Designing a nanobody against a Bacteroidales DUF4488 domain-containing protein

The target, a DUF4488 domain-containing protein: MMKKFLMLFAFILGATTISAQSVKKADLVGTWQLCNMIDGMLDSSPEIKRAPYLKVFSPGGALTNLMISKEGDVFLTMEGTYEKKSDSSYVEHIKKLLVSSAMDGVDNLMKYEFLNENLMVITFQIVDENGEKMNCQEVWERVSMPSRK

The starting nanobody: EVQLVESGGGLVQAGDSLRLSCTASGRGLFLRPIAWFRQAPGKEREFVSVIAWHSDDTDYADSVRGRFSISADSAKNTVYLQMNSLKPEDTAVYYCAVHLLPSSTNYRSPRFYSHWGQGTQVTVSS

Here is the predicted structure of the unmutated complex.
Amino acid sequence: MMKKFLMLFAFILGATTISAQSVKKADLVGTWQLCNMIDGMLDSSPEIKRAPYLKVFSPGGALTNLMISKEGDVFLTMEGTYEKKSDSSYVEHIKKLLVSSAMDGVDNLMKYEFLNENLMVITFQIVDENGEKMNCQEVWERVSMPSRK
Amino acid sequence: EVQLVESGGGLVQAGDSLRLSCTASGRGLFLRPIAWFRQAPGKEREFVSVIAWHSDDTDYADSVRGRFSISADSAKNTVYLQMNSLKPEDTAVYYCAVHLLPSSTNYRSPRFYSHWGQGTQVTVSS
């Protein structure tokens, strides 16, 4: 399982010499698409696969997650706000979460790192049914308007 | 809210096949991965298989790879586990569950799942 993320992690470490200059306009604001896959499929495929999950950071501080089903239905999966705390962290303030109403009103500390202008890794914790924290990591790719020329 | 019901378990002989069904209801079912886990007496629940509805991406525990096959029928809101070449070691209660996150993060860990079904017994005799 570790091949793709270990290769990305090693590439990140090797790219530290670039980050001082090239990550100039990297910003949370924008629309992002999840790139994570089921672990077994990542080991068998060199391609980063996109999932139909979107995360939208608005300039005014709104944060919205949504998903598109195979049938083409679009669902809001999270509504809330975000507050940037540092160059590597933000707090998400959940107003409503589709998968669990127990998370309504919860604040989560999210760690992030830009691999480049269009690719970021988000690290966060969720809580299991016994109240114990679990570490999660997700890779997100920026959605942009394709070039018209 | 999601509600899961397993069916299709039973008593079979080694080498037989069984097909388990997990019928799910509730909003957003196809937005999250669905997995099968099993628990033999005196053991911890162990991962068997997972499917991500949106991409039909799948994975299997090494002990069942090549013998078991997971699939989904979105029109019926049902996930299937086809179990071929069954062995006495496959004897367990089989559970389906819904992943807490849409992203399939840590999909082999039962701690990342909720809305567990009541389970269906599979018994494989020699």
């Amino acid at each position: 399982m570790m091949k793709k993320f270990l290769m990305l992690f090693a590439f990140i470490l090797g790219a530290t010499t670039i980050s001082a200059q090239s990550v100039k306009k990297a910003d949370l604001v924008g629309t992002w698409q999840l790139c994570n896959m089921i672990d077994g499929m990542l080991d068998s495929s060199p391609e980063i696969k996109r999932a139909p999950y979107l995360k939208v950071f608005s300039p005014g501080g709104a944060l919205t997650n949504l998903m598109i089903s195979k049938e083409g239905d679009v669902f809001l999966t999270m509504e809330g706000t975000y507050e940037k705390k540092s160059d590597s962290s933000y707090v998400e303030h959940i107003k409503k979460l589709l998968v669990s109403s127990a998370m309504d009103g919860v604040d989560n500390l999210m760690k992030y790192e830009f691999l480049n202008e269009n690719l970021m890794v988000i690290t966060f914790q969720i809580v299991d049914e016994n109240g114990e924290k679990m570490n999660c990591q997700e890779v997100w790719e920026r959605v942009s308007m394709p070039s018209r020329k | 809210e999601v509600q899961l019901v397993e069916s299709g378990g039973g008593l079979v002989q080694a080498g037989d096949s069984l097909r388990l069904s997990c019928t799910a209801s509730g909003r957003g079912l196809f937005l999250r991965p669905i997995a099968w886990f099993r628990q033999a007496p005196g053991k911890e629940r162990e991962f068997v298989s997972v499917i991500a509805w949106h991409s039909d991406d799948t994975d299997y525990a090494d002990s069942v790879r090549g013998r078991f096959s997971i699939s989904a029928d979105s029109a019926k809101n049902t996930v299937y586990l086809q179990m071929n070449s069954l062995k006495p070691e496959d004897t367990a209660v089989y559970y389906c569950a819904v992943h807490l996150l849409p992203s399939s993060t840590n999909y082999r860990s039962p701690r990342f799942y909720s809305h567990w079904g009541q389970g269906t017994q599979v018994t494989v005799s020699s």

Residues are numbered sequentially along each chain, without an antibody numbering scheme. All structures and binding outcomes here are computed, not measured.

The site combines strands bearing the target's Tyr53, Met67, Phe124, Ile126 and Met134 with charged residues such as Asp39, Lys70 and Asp128. The nanobody's first two binding loops, CDR1 and CDR2, begin near target Tyr53 and Met67, while CDR3 reaches from Ile38 to Met134. Each trial changes the baseline, meaning the best binder so far.

1. Problem: Which way does predicted affinity move with glutamine in place of Asp56 in CDR2? Solution: Downward, so the baseline stays. Asp56 forms a salt bridge with target Lys70, which neutral glutamine cannot reproduce. That loss may matter, but the variant cannot be placed reliably on the target, so its contacts are unknown.

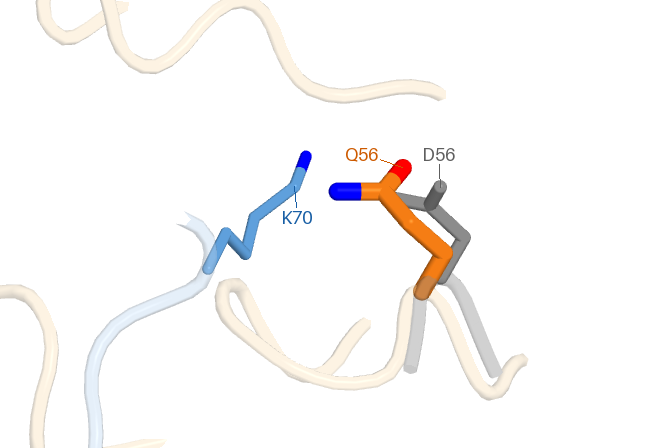
Glutamine (orange) in place of Asp56 (gray), with target Lys70 (blue). Only one of the repeated predictions is pictured each time, with dashes for its possible hydrogen bonds; the discussion ignores those that don't recur across predictions.

2. Problem: Is modelled binding worse or better with valine in place of Ser55 in CDR2 and alanine in place of Tyr107 in CDR3? Solution: Better, and both changes are kept. Ser55 has no steady partner, whereas valine lies against target Pro52, Tyr53 and Met67, a patch suited to a nonpolar side chain. Alanine gives up tyrosine's contacts with target Ile38 and Asp39. The binder shifts, its His54 gaining a backbone hydrogen bond with target Lys70 as Asp56 loses its salt bridge. Neither change is tested alone.

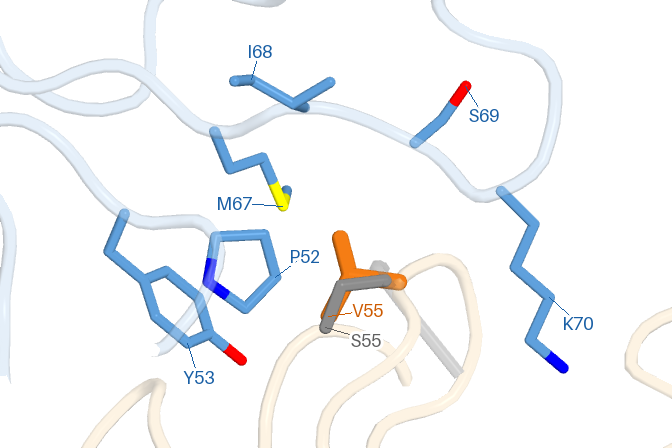
Valine in place of Ser55, with target Pro52, Tyr53 and Met67 and the old binder overlaid on the new pose.

3. Problem: Should I expect isoleucine in place of Leu31 in CDR1 and glycine in place of Asn106 in CDR3 to leave binding intact, or alter it? Solution: Alter it, for the worse in the prediction, and the baseline stands. Isoleucine retains target Leu98 and Val99 and adds Met67, but glycine loses asparagine's hydrogen bond to the backbone of target Gln137. Binder Asp57 and Thr58 also lose hydrogen bonds. Together, these losses may outweigh the added packing.

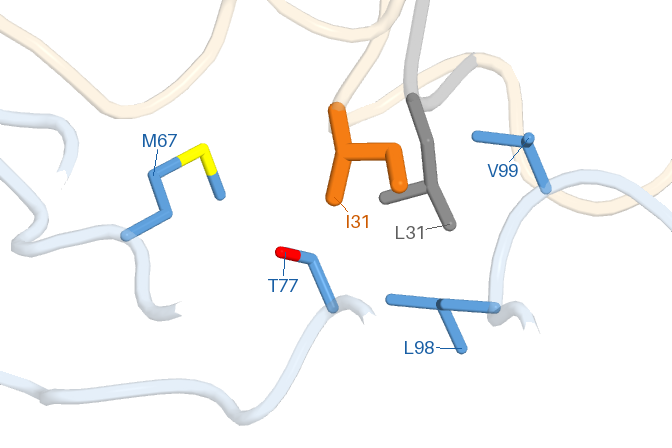
Isoleucine in place of Leu31, with target Met67, Leu98 and Val99.

4. Problem: With valine in place of Leu31, phenylalanine in place of Arg32, asparagine in place of Ser103 and lysine in place of Asn106, would the binder hold on more firmly? Solution: No, far less firmly in the model, so none is kept. In CDR1, valine trades target Leu98 and Val99 for Met67, while phenylalanine stays on Val99. In CDR3, packing against target Tyr53 fades and the bond to Gln137 disappears. The binder shifts and CDR2 loses contacts too, so the damage seems widespread.

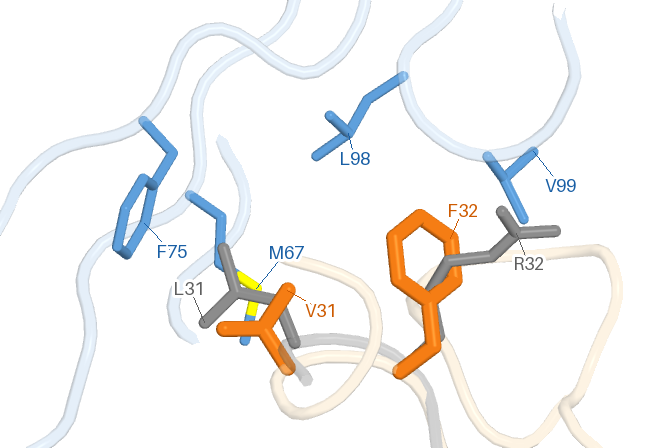
Valine in place of Leu31 and phenylalanine in place of Arg32, with target Met67, Leu98 and Val99 and the old binder overlaid on the new pose.

5. Problem: Would ordering leucine in place of Pro102 in CDR3 give me a better binder? Solution: Yes, a better predicted binder, which becomes the baseline. Proline only grazes target Tyr53. Leucine nestles against Tyr53, Thr77 and Val99, and its backbone hydrogen-bonds to Tyr53. Its longer nonpolar side chain and the backbone NH that proline lacks may both help. Binder Asp57 also exchanges target Tyr53 for a salt bridge with Lys49.

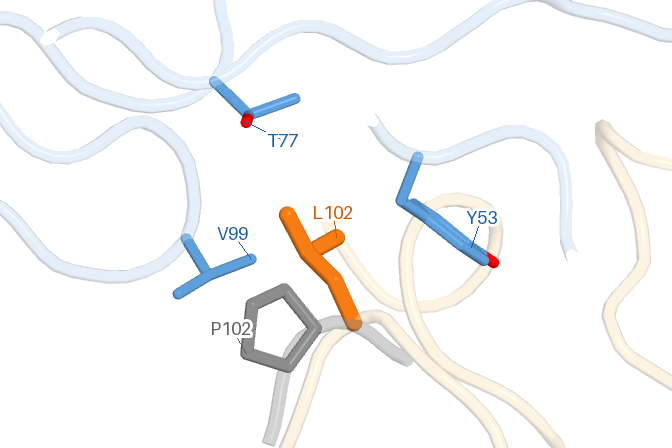
Leucine in place of Pro102, with target Tyr53, Thr77 and Val99.

6. Problem: Which way does computed affinity move with alanine in place of Thr105 in CDR3? Solution: Downward, so threonine stays. Both residues only brush target Asn36, Gln137 and Glu138, and their contacts do not explain the result well. Elsewhere, binder Trp116 loses its hydrogen bond to target Glu129, which may contribute.

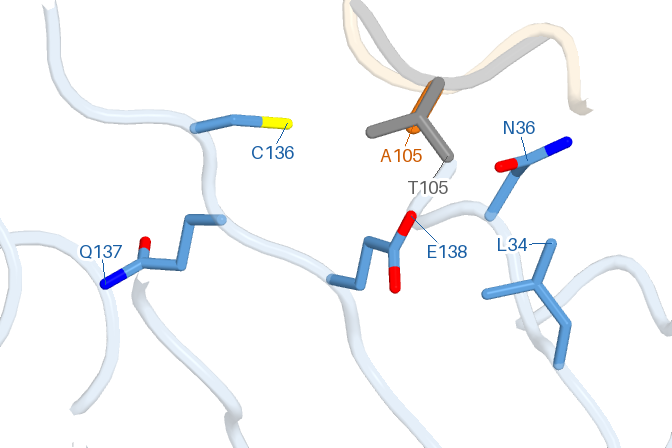
Alanine in place of Thr105, with target Asn36, Gln137 and Glu138.

7. Problem: Is predicted binding worse or better with arginine in place of Thr105 and lysine in place of Asn106? Solution: Far worse, and both are dropped. The old CDR3 residues touch the target lightly, while the new ones find no lasting partner, and binder Asp57 loses its bridge to target Lys49. Two long, positive side chains may be hard to accommodate here.

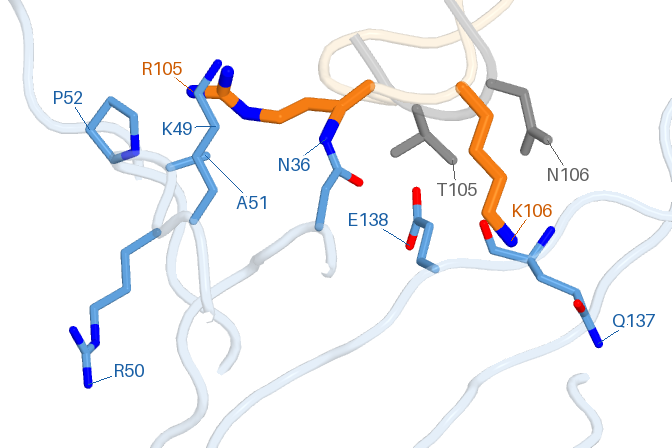
Arginine in place of Thr105 and lysine in place of Asn106, with target Asn36, Lys49, Arg50 and Gln137.

8. Problem: Should I expect binding to stay intact with tyrosine in place of Asp56, isoleucine in place of Leu102, threonine in place of Asn106 and isoleucine in place of Arg111? Solution: No, it is predicted to become far worse, and the baseline holds. The changes disturb residues that meet target Lys70, Tyr53 and Met134, and remove the charge that pairs with Asp128. No dependable pose emerges, so the cause cannot be traced.

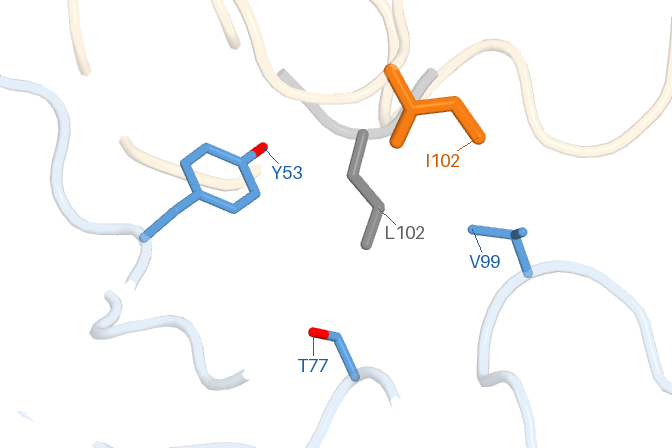
Isoleucine in place of Leu102, with target Tyr53, Thr77 and Val99.

9. Problem: With glutamate in place of Asp56 and lysine in place of Asp57 in CDR2, would the binder grip more firmly? Solution: No, its predicted grip is far weaker, and neither is kept. Glutamate still rests against target Lys70, but lysine forfeits the salt bridge with target Lys49 and merely skims Arg50. Reversing a charge beside positive residues is a plausible cause, though it is not isolated.

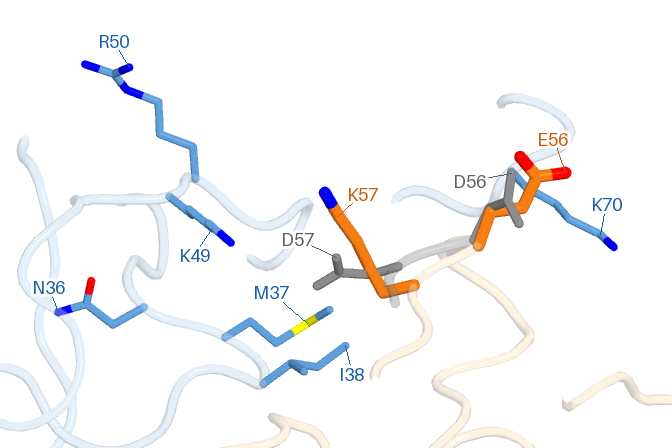
Glutamate in place of Asp56 and lysine in place of Asp57, with target Lys49, Arg50 and Lys70.

10. Problem: Would ordering arginine in place of Ser103 in CDR3 give me a better binder? Solution: No, a worse one by prediction, so serine remains. Arginine keeps the contact with target Tyr53, adds Leu34 and forms a salt bridge with Glu138. It also brings its charge close to target Lys55. Repulsion or bulk may cost more than the bridge returns.

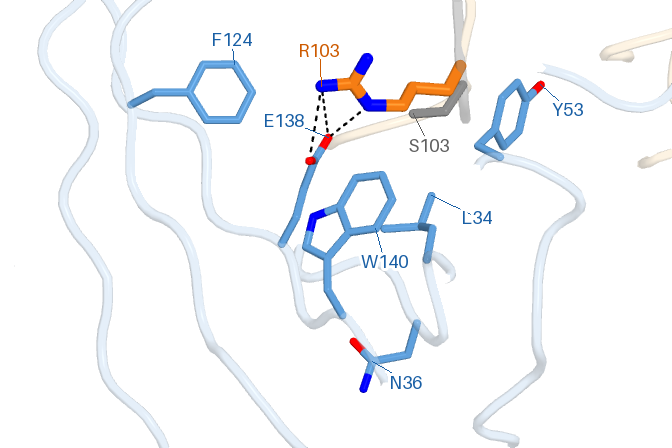
Arginine in place of Ser103, with target Leu34, Tyr53 and Glu138.

11. Problem: Where does predicted affinity go with alanine in place of Val55, isoleucine in place of Leu102, arginine in place of Thr105 and glycine in place of Asn106? Solution: Far downward, leaving the baseline as it is. Alanine loses valine's packing against target Pro52, Tyr53 and Met67. Isoleucine still meets target Tyr53 but loses the hydrogen bond, along with Thr77 and Val99. Arginine bonds to the backbone of target Gln137, and glycine has no steady partner. Thinner packing probably outweighs the new bonding.

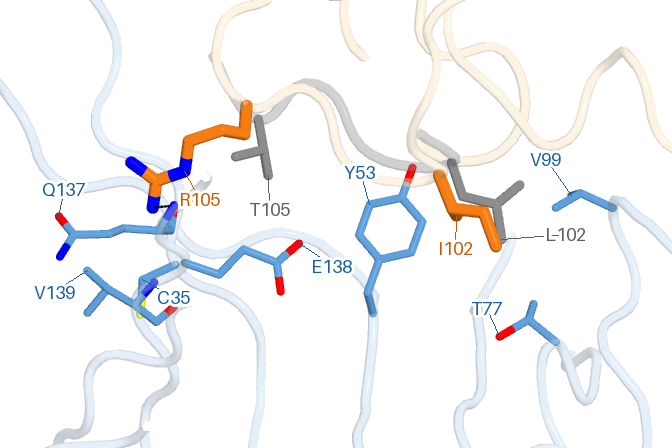
Isoleucine in place of Leu102 and arginine in place of Thr105, with target Tyr53, Thr77, Val99 and Gln137.

12. Problem: Is modelled binding worse or better with tyrosine in place of Leu102 and phenylalanine in place of Tyr113 in CDR3? Solution: Far worse, so both are discarded. The new tyrosine lies against target Leu97 and Val99, giving up Tyr53 and Thr77 as the binder shifts. Position 113 grazes target Glu129 either way. This suggests, without proving, that the ring fits poorly where leucine sits.

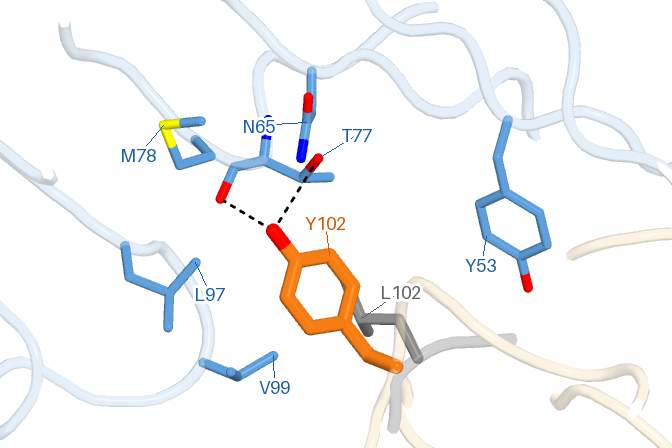
Tyrosine in place of Leu102, with target Tyr53, Thr77, Leu97 and Val99.

13. Problem: Should I expect phenylalanine in place of Asp57 in CDR2 and proline in place of Arg108 in CDR3 to alter binding? Solution: Yes, for the worse as computed, and neither is retained. Phenylalanine meets target Asn36 but cannot bridge to Lys49. Proline loses arginine's packing against target Ile38 and its bridge to Asp39. Either lost charge pair could contribute.

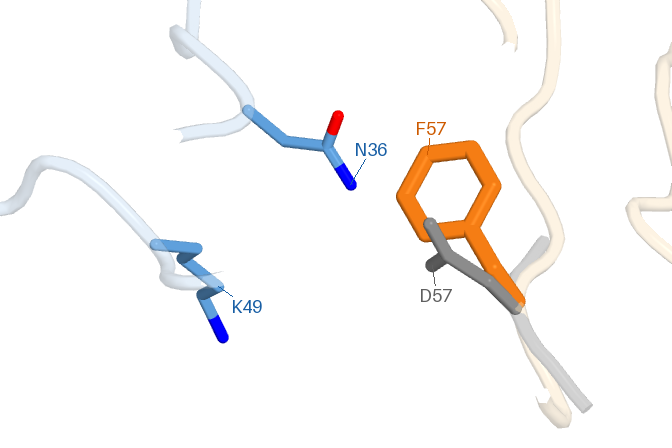
Phenylalanine in place of Asp57, with target Asn36 and Lys49.

14. Problem: With alanine in place of Ser103 and glycine in place of Arg111 in CDR3, would the binder hold more firmly? Solution: No, far less firmly in the model, so the baseline stays. Alanine preserves the contact with target Tyr53, but glycine loses the salt bridge to Asp128 and the packing against Met134. Binder Leu102 also loses its hydrogen bond. Removing arginine looks costly, although the changes are not separated.

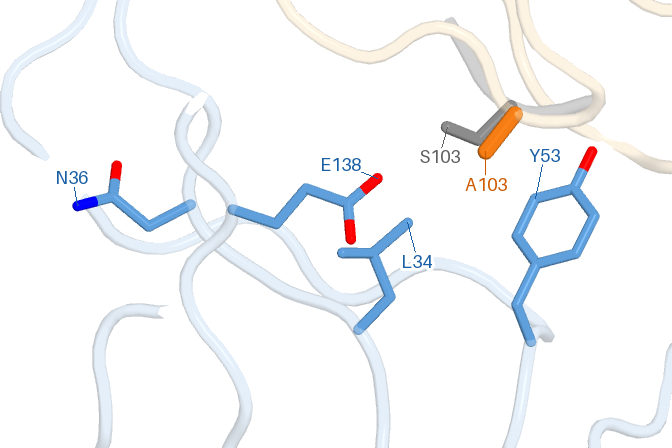
Alanine in place of Ser103, with target Asn36, Tyr53 and Glu138.

15. Problem: Would ordering asparagine in place of Ser109 and glycine in place of Ser114 in CDR3 give me a better binder? Solution: Yes, it is predicted to be better, and both carry forward. Before and after, position 109 has no steady partner and position 114 only brushes target Glu129. The contacts do not explain this gain.

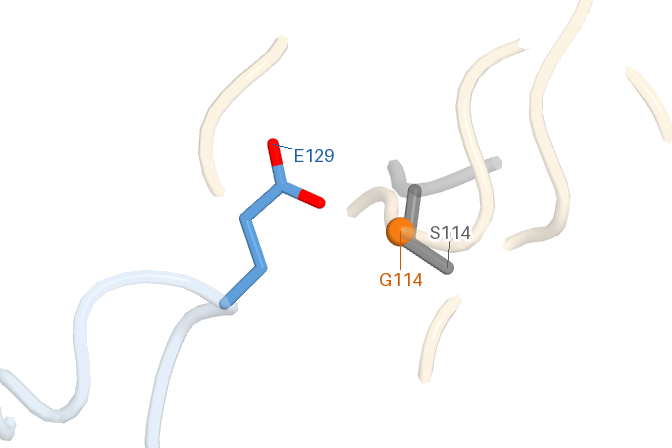
Glycine in place of Ser114, with target Glu129.

16. Problem: Which way does computed affinity move with asparagine in place of Thr105, glycine in place of Asn106, methionine in place of Phe112 and histidine in place of Tyr113? Solution: Upward, and all four CDR3 changes join the baseline. Glancing contacts become hydrogen bonds: Asn105 engages target Asn36, Met37 and Gln137, while Gly106 pairs backbone to backbone with target Met37 and Ile38. Methionine keeps phenylalanine's target partners, Ile126, Met134 and Cys136, and histidine still skims Glu129. Glycine's flexibility may help, but it also appears in trials 3 and 11, so any benefit seems to depend on context.

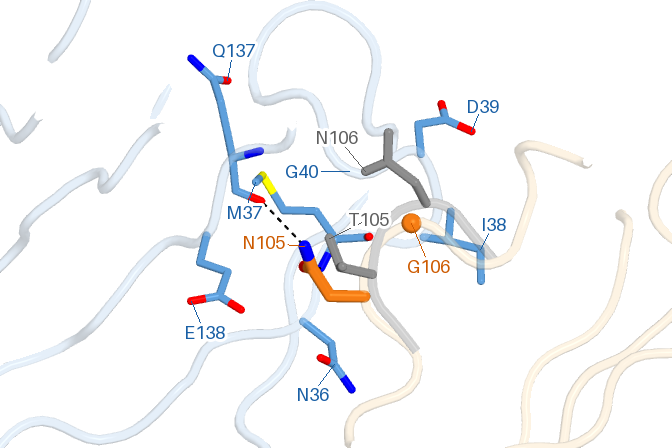
Asparagine in place of Thr105 and glycine in place of Asn106, with target Asn36, Met37, Ile38 and Gln137.

17. Problem: Is predicted binding worse or better with arginine in place of Ser103 and leucine in place of Arg111? Solution: Far worse, and neither is kept. Arg103 again bridges to target Glu138 but loses serine's hydrogen bond to Asn36. Leu111 retains target Met134 without the bridge to Asp128, and binder Leu102 loses packing against target Tyr53 and Met67. The new charge pair apparently cannot repay these losses.

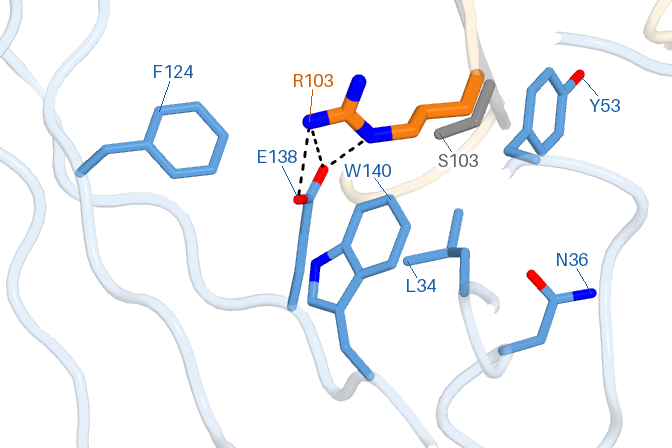
Arginine in place of Ser103, with target Leu34, Asn36, Tyr53 and Glu138.

The best design carries the changes from trials 2, 5, 15 and 16, and is predicted to bind far better than the start, with a confidently modelled interface.

Its sequence: EVQLVESGGGLVQAGDSLRLSCTASGRGLFLRPIAWFRQAPGKEREFVSVIAWHVDDTDYADSVRGRFSISADSAKNTVYLQMNSLKPEDTAVYYCAVHLLLSSNGARNPRMHGHWGQGTQVTVSS

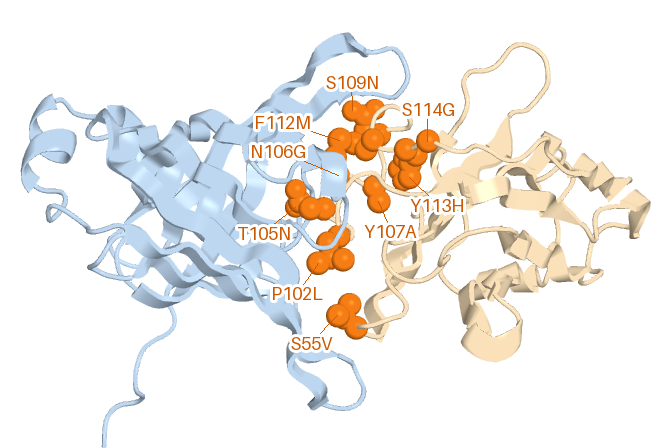
The final complex, with the target pale blue, the binder pale orange and side chains that differ from the start as orange spheres.

For this target, the predictions favor nonpolar side chains of the proper shape around its Tyr53 and Met67, supplied by binder Val55 and Leu102, with Leu31 covering target Leu98 and Val99. Binder Leu101 and Met112 meet another nonpolar patch, target Phe124, Ile126, Met134 and Cys136. They also favor complementary charges: binder Asp57 with target Lys49, Arg108 with target Asp39, and Arg111 with target Asp128. Small or polar residues at binder positions 103 to 107 form hydrogen bonds along the target loop from Asn36 to Ile38.

The predictions disfavor arginine at binder position 103, alanine at 105 and, in the starting design, glutamine at 56. Evidence from combined changes also argues against shrinking Val55, putting isoleucine or tyrosine at 102, or removing the charges at 57, 108 and 111.